# Designing a minibinder against an archaeal dinitrogenase iron-molybdenum cofactor protein

The target is the dinitrogenase iron-molybdenum cofactor protein from Archaea, or possibly one domain of it.

Target sequence: MRVAIAEENGSVSQHFGRTRNYLFVDIEAGKVISKKLVPNPGAANHQPGQLPKFVAENKADWVIAGGMGPMAVNLFQQNNIQVVTGIQGSTDEVIQKVLDGTLQGGQSLCEHAHLSPEEHGKHHNQVHS

Starting binder sequence: QRPLTRRERMQAFMREIRRELEQAYRRYILRNPAAYPADVRAQAREHRRLLQQGIATPQDYFEMYVFLRRLRKLAAAQ

Backbone model:
Amino acid sequence: MRVAIAEENGSVSQHFGRTRNYLFVDIEAGKVISKKLVPNPGAANHQPGQLPKFVAENKADWVIAGGMGPMAVNLFQQNNIQVVTGIQGSTDEVIQKVLDGTLQGGQSLCEHAHLSPEEHGKHHNQVHS
Amino acid sequence: QRPLTRRERMQAFMREIRRELEQAYRRYILRNPAAYPADVRAQAREHRRLLQQGIATPQDYFEMYVFLRRLRKLAAAQ
């Protein structure tokens, strides 16, 4: 699987669209196969449709960020790119937690206990308000 | 040997996670529950509930992928 991580100063960025870099990580059979740090092409002039295309062109299927607005999530999903939010820490720590099975992605499991099936998808994408 | 599309890769991932979660739960948790921490057993039950009810989101599938890695490491340490 290939994952794009919003990266800023060695950490997962809380703002996917405003981050300095994207870290593309290939994970196969529980191992990191490659890592590639790529500058955000829209750092100066962000346009909403630009970043999903950029991530798609880099062949990532997943995006990891601390937060992402619901419009941005929808644009990624229109490109068949899935989004994981509520992630914090250094990018190295986050990658290691994926490999070790200790990464906790926000409130997804706790939120299901209080919502109807249709409401779960809407609520999970807004970890920070 | 044609490359899968991104949609096909995502669908294959979700099918694999569903299959692997059910197999790991039966093989490890049900066979020897006492070998696993209570939080691991609770996570396994909740993940199975989400899949059985058809309400698992894409983020839920990613979290199941991560959980399966923890569960297999715990099982290997048995």

Every structure and outcome here is a computed prediction, and no binding has been measured.

## The two ends of helix 3

Problem: The starting binder is our first working design. What happens when P58W puts tryptophan in place of a proline early in its helix 3?

Solution: The design is predicted to bind far more weakly. Binder P58 rests against target W62 and Q82, but with tryptophan there the binder cannot be placed reliably. A compact proline suits the start of a helix, and the much larger ring may not fit, though there are no new contacts to confirm this. Proline stays.

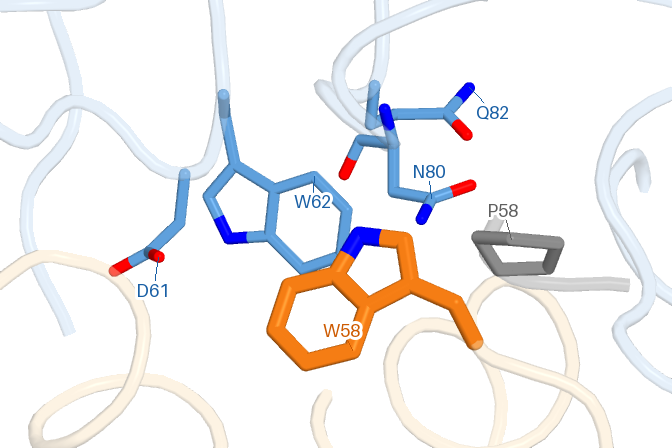
P58W is shown near target D61, W62, N80 and Q82, with the old side chain gray, the new one orange and target residues blue. Here and below, any dashes link polar atoms that lie close in one sampled model; the discussion ignores those that don't recur across predictions.

Problem: Toward the other end of helix 3, K73L exchanges a positive charge for a hydrophobic side chain. How does the binder respond?

Solution: It is predicted to bind more tightly. Binder K73 lies against target D100 and forms a salt bridge with it, while leucine keeps the contact without the bridge. Binder L50 and D60 also lose touch with target H112. These losses do not explain the gain, but exposed salt bridges are often worth little, and leucine may steady the helix. K73L joins the working design.

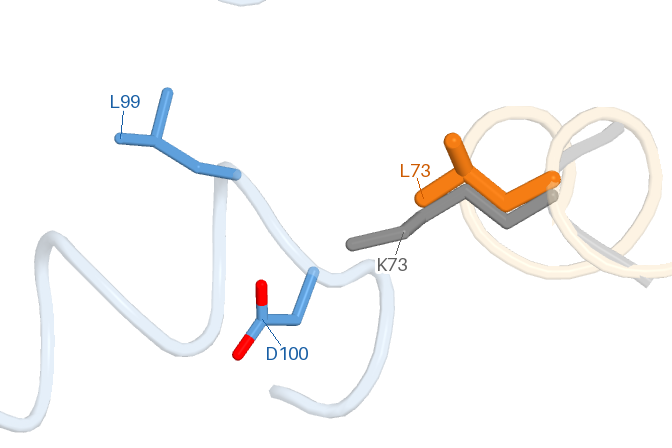
K73L is shown beside target L99 and D100.

## Helices 1 and 3 against the target's surface

Problem: Helix 1 has positive residues too. What does a similar exchange, R7L, do there?

Solution: Predicted binding is about the same. Binder R7 only grazes target N80, and leucine settles against it more fully. A polar asparagine offers little hydrophobic surface to bury, which may be why the closer contact earns nothing. The working design keeps R7.

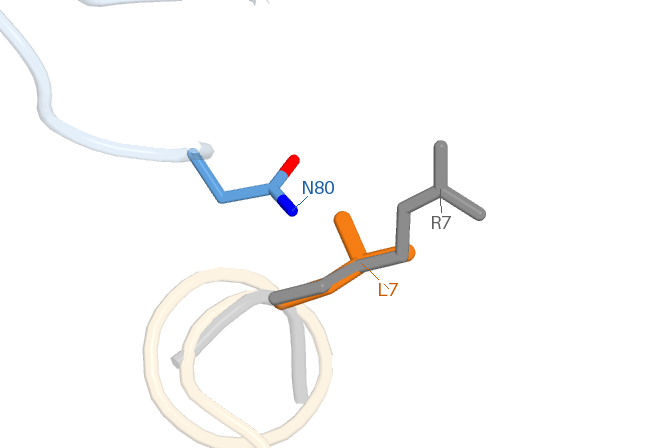
R7L appears next to target N80.

Problem: E63D keeps a negative charge in helix 3 and shortens the side chain by one carbon. Does so small an edit matter?

Solution: Yes, this design is predicted to bind more weakly. In the working design, binder E63 hydrogen-bonds to the backbone of target G105. Aspartate scarcely reaches that residue, and the binder shifts on the target. The position seems to need enough length to meet the loop, so E63D is dropped.

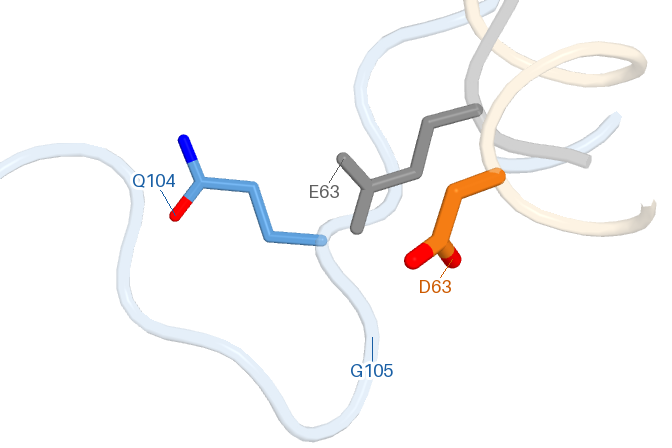
E63D is drawn with target Q104 and G105.

Problem: Suppose R9G removes a side chain from helix 1 altogether. What follows?

Solution: Much weaker binding is predicted. The salt bridge from binder R9 to target D61 disappears, and glycine makes no lasting contact. Binder R6 also stops packing against target A56, although binder E63 gains contact with target Q104. Both the missing charge pair and glycine's tendency to loosen helices could contribute. R9 is retained.

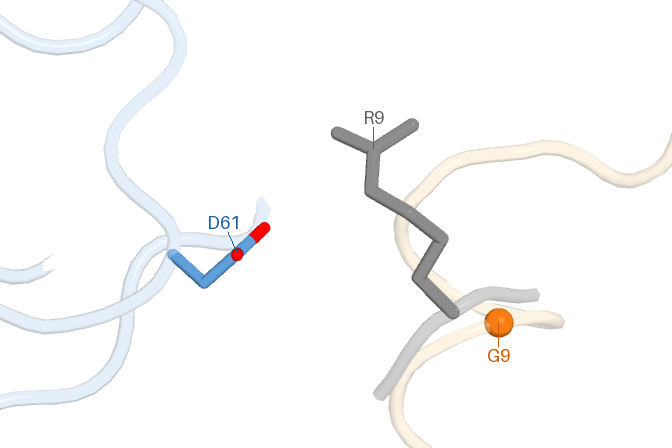
R9G is shown with target D61.

Problem: Back in helix 3, how does a larger, aromatic side chain fare in L73F?

Solution: With phenylalanine, the binder is predicted to bind more weakly. Either side chain lies against target D100. Elsewhere, binder R7 gains contact with target N80, while binder F13 loses target M1. A broad, rigid ring may seat less comfortably here than leucine and disturb packing farther away. The edit is set aside.

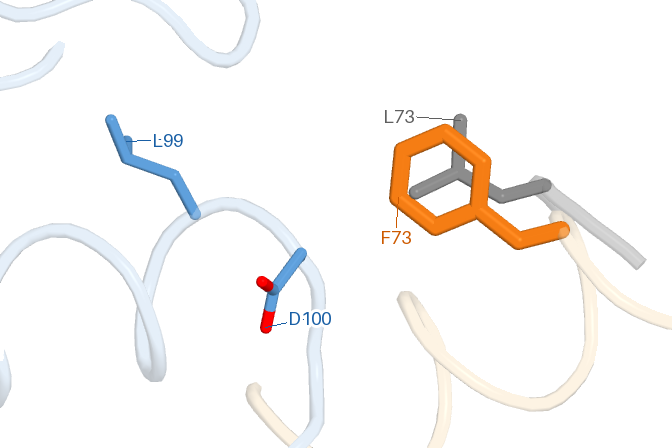
L73F appears alongside target L99 and D100.

Problem: And if L73R returns a positive charge to the same position?

Solution: This design is also predicted to bind more weakly than the working design. Arginine keeps the contact with target D100 and restores the salt bridge, and binder D60 regains its hydrogen bond to target H112. The contacts alone would suggest the opposite result. Since leucine outperforms both lysine and arginine, pairing these charges may not repay the cost of shedding water and fixing a flexible chain. L73 stays.

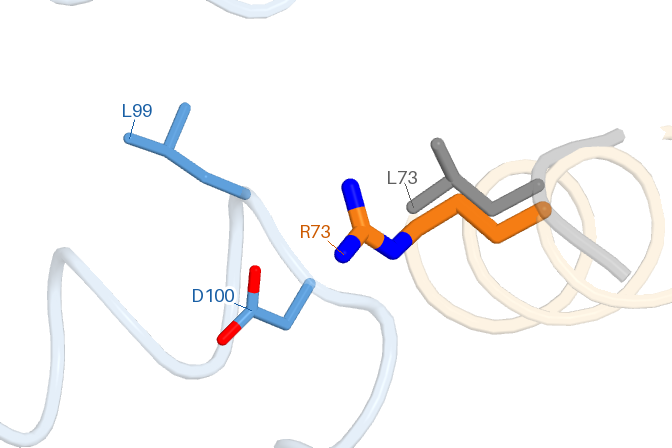
L73R is drawn with target L99 and D100.

Problem: E63F replaces an acid in helix 3 with an aromatic ring. Which way does the prediction move?

Solution: The new design is predicted to bind more tightly. Glutamate's hydrogen bond to target G105 is gone, but phenylalanine nestles among target V84, I87, L103, Q104 and G105. Binder R7 also gains contact with target N80. The valine, isoleucine and leucine offer a hydrophobic patch, which the ring probably covers better than glutamate or the shorter aspartate can. The working design now carries E63F+K73L.

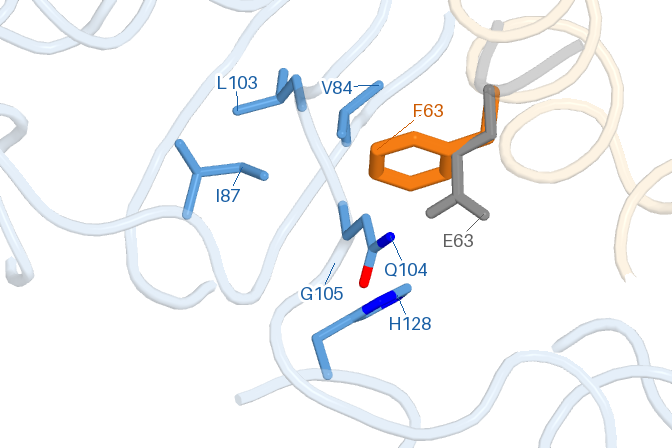
E63F is shown among target V84, I87, L103, Q104, G105 and H128.

Problem: R7K swaps one positive side chain for another in helix 1. Does the target tell them apart?

Solution: Apparently not, as predicted binding hardly changes. Lysine leans on target N80 just as arginine does. Together with the leucine result, this suggests a tolerant position where several side chains supply the same modest contact. R7 remains.

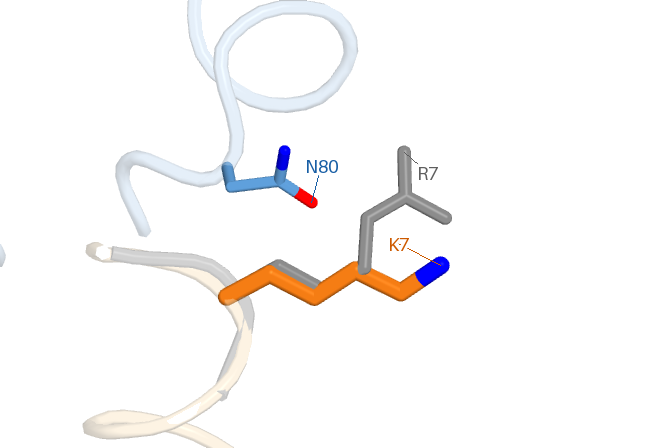
R7K is pictured beside target N80.

Problem: What about another exchange of charge for a ring in helix 3, R69F?

Solution: Here the prediction is for weaker binding. Binder R69 touches target G30 and G101 and donates a hydrogen bond to the backbone of target L99. Phenylalanine contacts target G30, V98 and L99 but cannot make that bond, and binder F62 loses contact with target M1. A backbone carbonyl accepts hydrogen bonds even when its residue is hydrophobic, which may explain the preference for arginine. We keep R69.

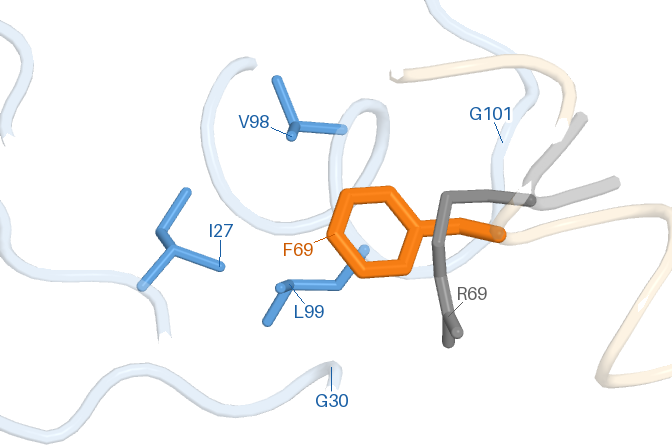
R69F is shown with target I27, G30, V98, L99 and G101.

Problem: D60Q removes a negative charge early in helix 3. What is the effect?

Solution: The design is predicted to bind about as tightly as before. Binder D60 has no persistent target contact in the working design, and glutamine finds none either. With no partner to gain or lose, the charge seems to matter little. D60 is left in place.

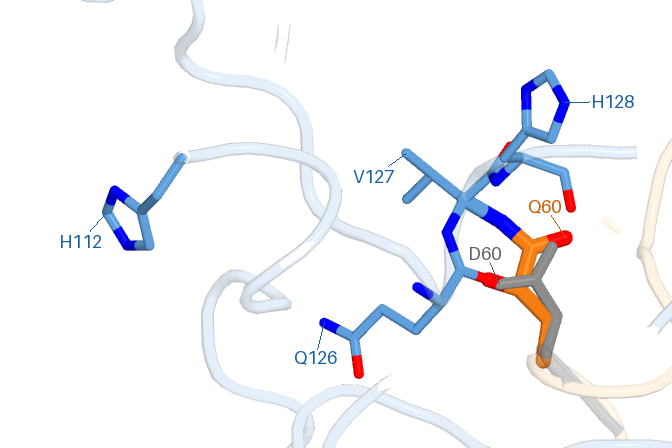
D60Q is drawn with target H112, Q126, V127 and H128.

Problem: F62L keeps a helix 3 side chain hydrophobic while making it smaller. Can leucine stand in for phenylalanine?

Solution: The model predicts that this binder binds far more weakly. Binder F62 sits against target M1, W62, I64 and V84, a hydrophobic cluster on the target's strands. With leucine, no dependable arrangement of the complex emerges. The broad ring probably anchors the interface by spanning a surface that leucine cannot fill. F62 stays.

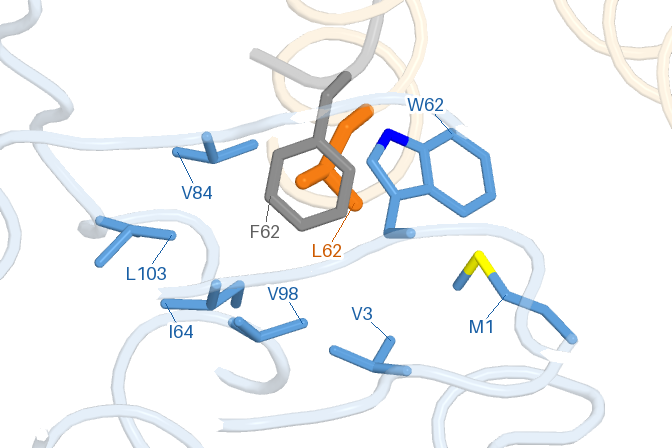
F62L is shown among target M1, V3, W62, I64, V84, V98 and L103.

Problem: In helix 1, R6Y trades arginine for a ring that can still form hydrogen bonds. How does that trade turn out?

Solution: Predicted binding becomes much weaker. Binder R6 hydrogen-bonds to the backbones of target A56 and A60, forms a salt bridge with target D61, and lies along target A56, N80 and I81. Tyrosine instead touches target Q77, N80 and Q82, with hydrogen bonds to the latter two.

The binder also shifts. Its R70 gains target T102, but its R7 loses target N80 and its M10 loses target D61 and W62. The ring's new contacts seem to come at the cost of unseating helix 1, and R6 is kept.

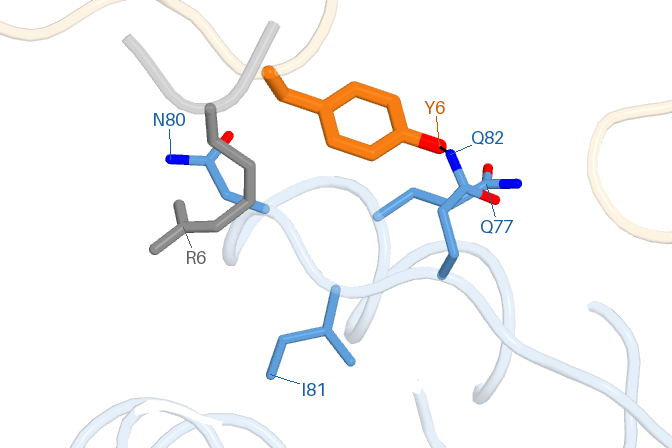
R6Y is shown near target Q77, N80, I81 and Q82, with the old binder overlaid on the new pose.

## Helix 2

Problem: What does E46Y do by placing a tyrosine on helix 2?

Solution: It leaves predicted binding essentially unchanged. Binder E46 has no regular partner on the target, whereas tyrosine reaches target H112. That contact lies outside the main site and may be too exposed to add much. The edit is not carried forward.

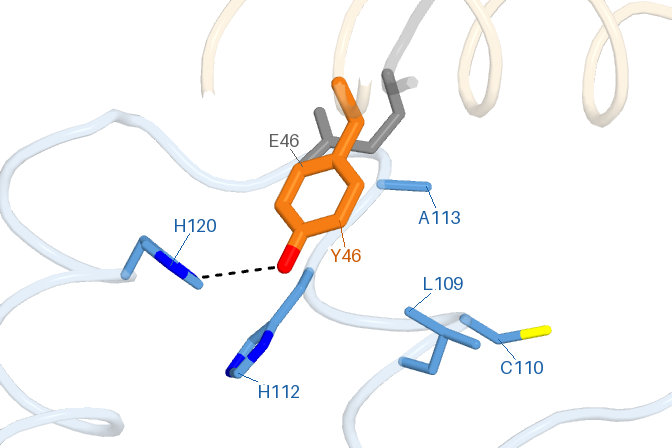
E46Y appears with target L109, C110, H112, A113 and H120.

Problem: One helical turn along, L50W introduces a still larger ring. What should we expect?

Solution: Again the design is predicted to bind about equally well. Binder L50 makes no sustained contact in the working design. Tryptophan meets target H112, and the binder's position shifts. Two different rings have now reached this histidine without benefit, suggesting that it offers little grip. L50 remains.

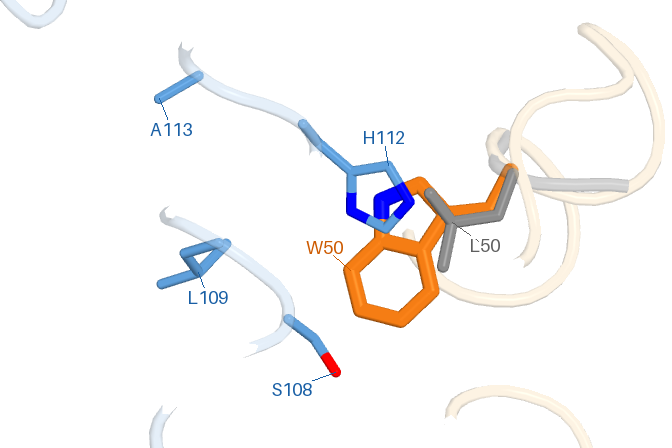
L50W is drawn with target S108, L109, H112 and A113.

## The target's first strand and the loop around D61

Problem: Y65L replaces an aromatic residue in the middle of helix 3 with leucine. How does this design compare?

Solution: It is predicted to bind far more weakly. Both side chains touch target M1, but their neighbours change: binder F13 loses target M1, binder M10 loses target D61, and binder R69 moves its hydrogen bond from the backbone of target L99 to that of V98. Tyrosine may therefore brace helices 1 and 3 as well as touching the target. The working design keeps Y65.

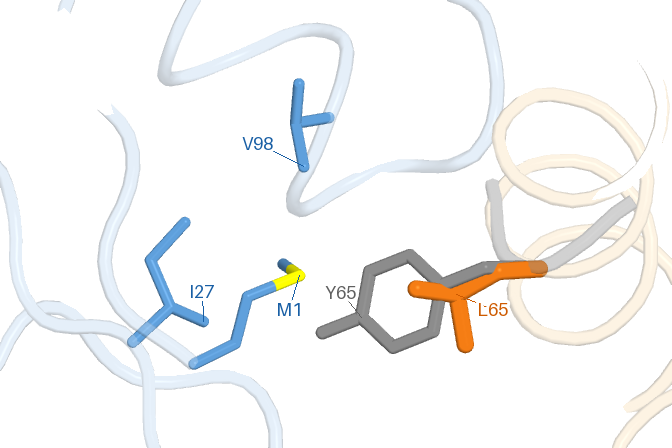
Y65L is shown beside target M1, I27 and V98.

Problem: R6M puts a flexible, uncharged side chain into helix 1. Where does that leave the binder?

Solution: Its predicted binding is roughly level with the working design's. Methionine still lies against target A56 and N80, but gives up arginine's hydrogen bonds, its salt bridge to target D61 and its contact with target I81. Those polar bonds thus appear dispensable, and the trouble with tyrosine is more likely its shape than its lack of charge. With no gain, R6 stays.

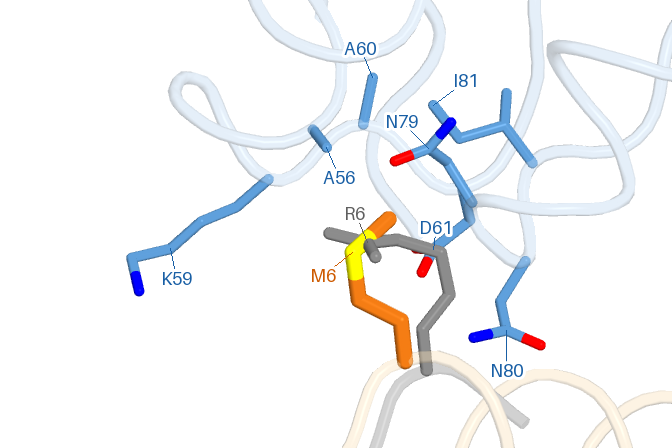
R6M is shown with target A56, K59, A60, D61, N79, N80 and I81.

## The whole interface

The best design carries E63F+K73L and is predicted to bind far more tightly than the starting binder, with a confidently modelled interface.

Final sequence: QRPLTRRERMQAFMREIRRELEQAYRRYILRNPAAYPADVRAQAREHRRLLQQGIATPQDYFFMYVFLRRLRLLAAAQ

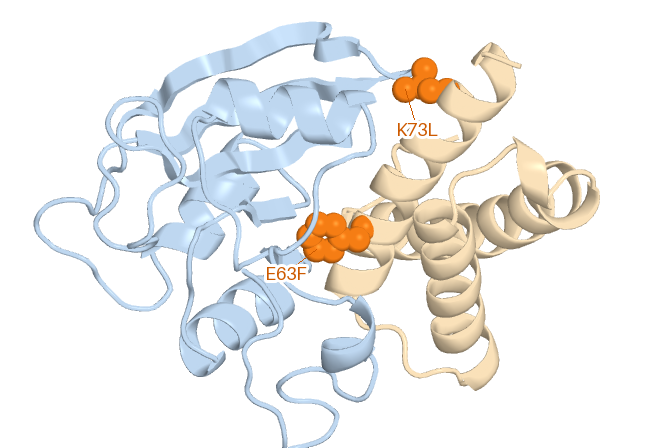
The final complex has the target in pale blue and the binder in pale orange, with the side chains changed by E63F+K73L as orange spheres.

The predictions favor an aromatic centre on binder helix 3. Binder F62 covers target M1, W62, I64 and V84, binder F63 extends that cover to target I87 and L103, and binder Y65 sits by target M1. Binder M10 and F13 add to this packing, although no edit tests them.

Around that centre, the favored binder has a compact proline at 58, an arginine at 9 to pair with target D61, and an arginine at 69 to reach the backbone of target L99. Binder position 73 does best with leucine, despite facing an acid. Position 6 suits a long, flexible side chain, charged or not, and position 7 accepts arginine, lysine or leucine.

On the binder, the predictions argue against shrinking F62 or Y65 to leucine, putting an acid at 63 or glycine at 9, restoring a positive charge at 73, or placing aromatic rings at 6, 58, 69 or 73. Neutralizing binder D60 or reaching from helix 2 toward target H112 brings no predicted gain. Of the added rings, only the one that meets the hydrophobic patch of target V84, I87 and L103 is expected to tighten binding.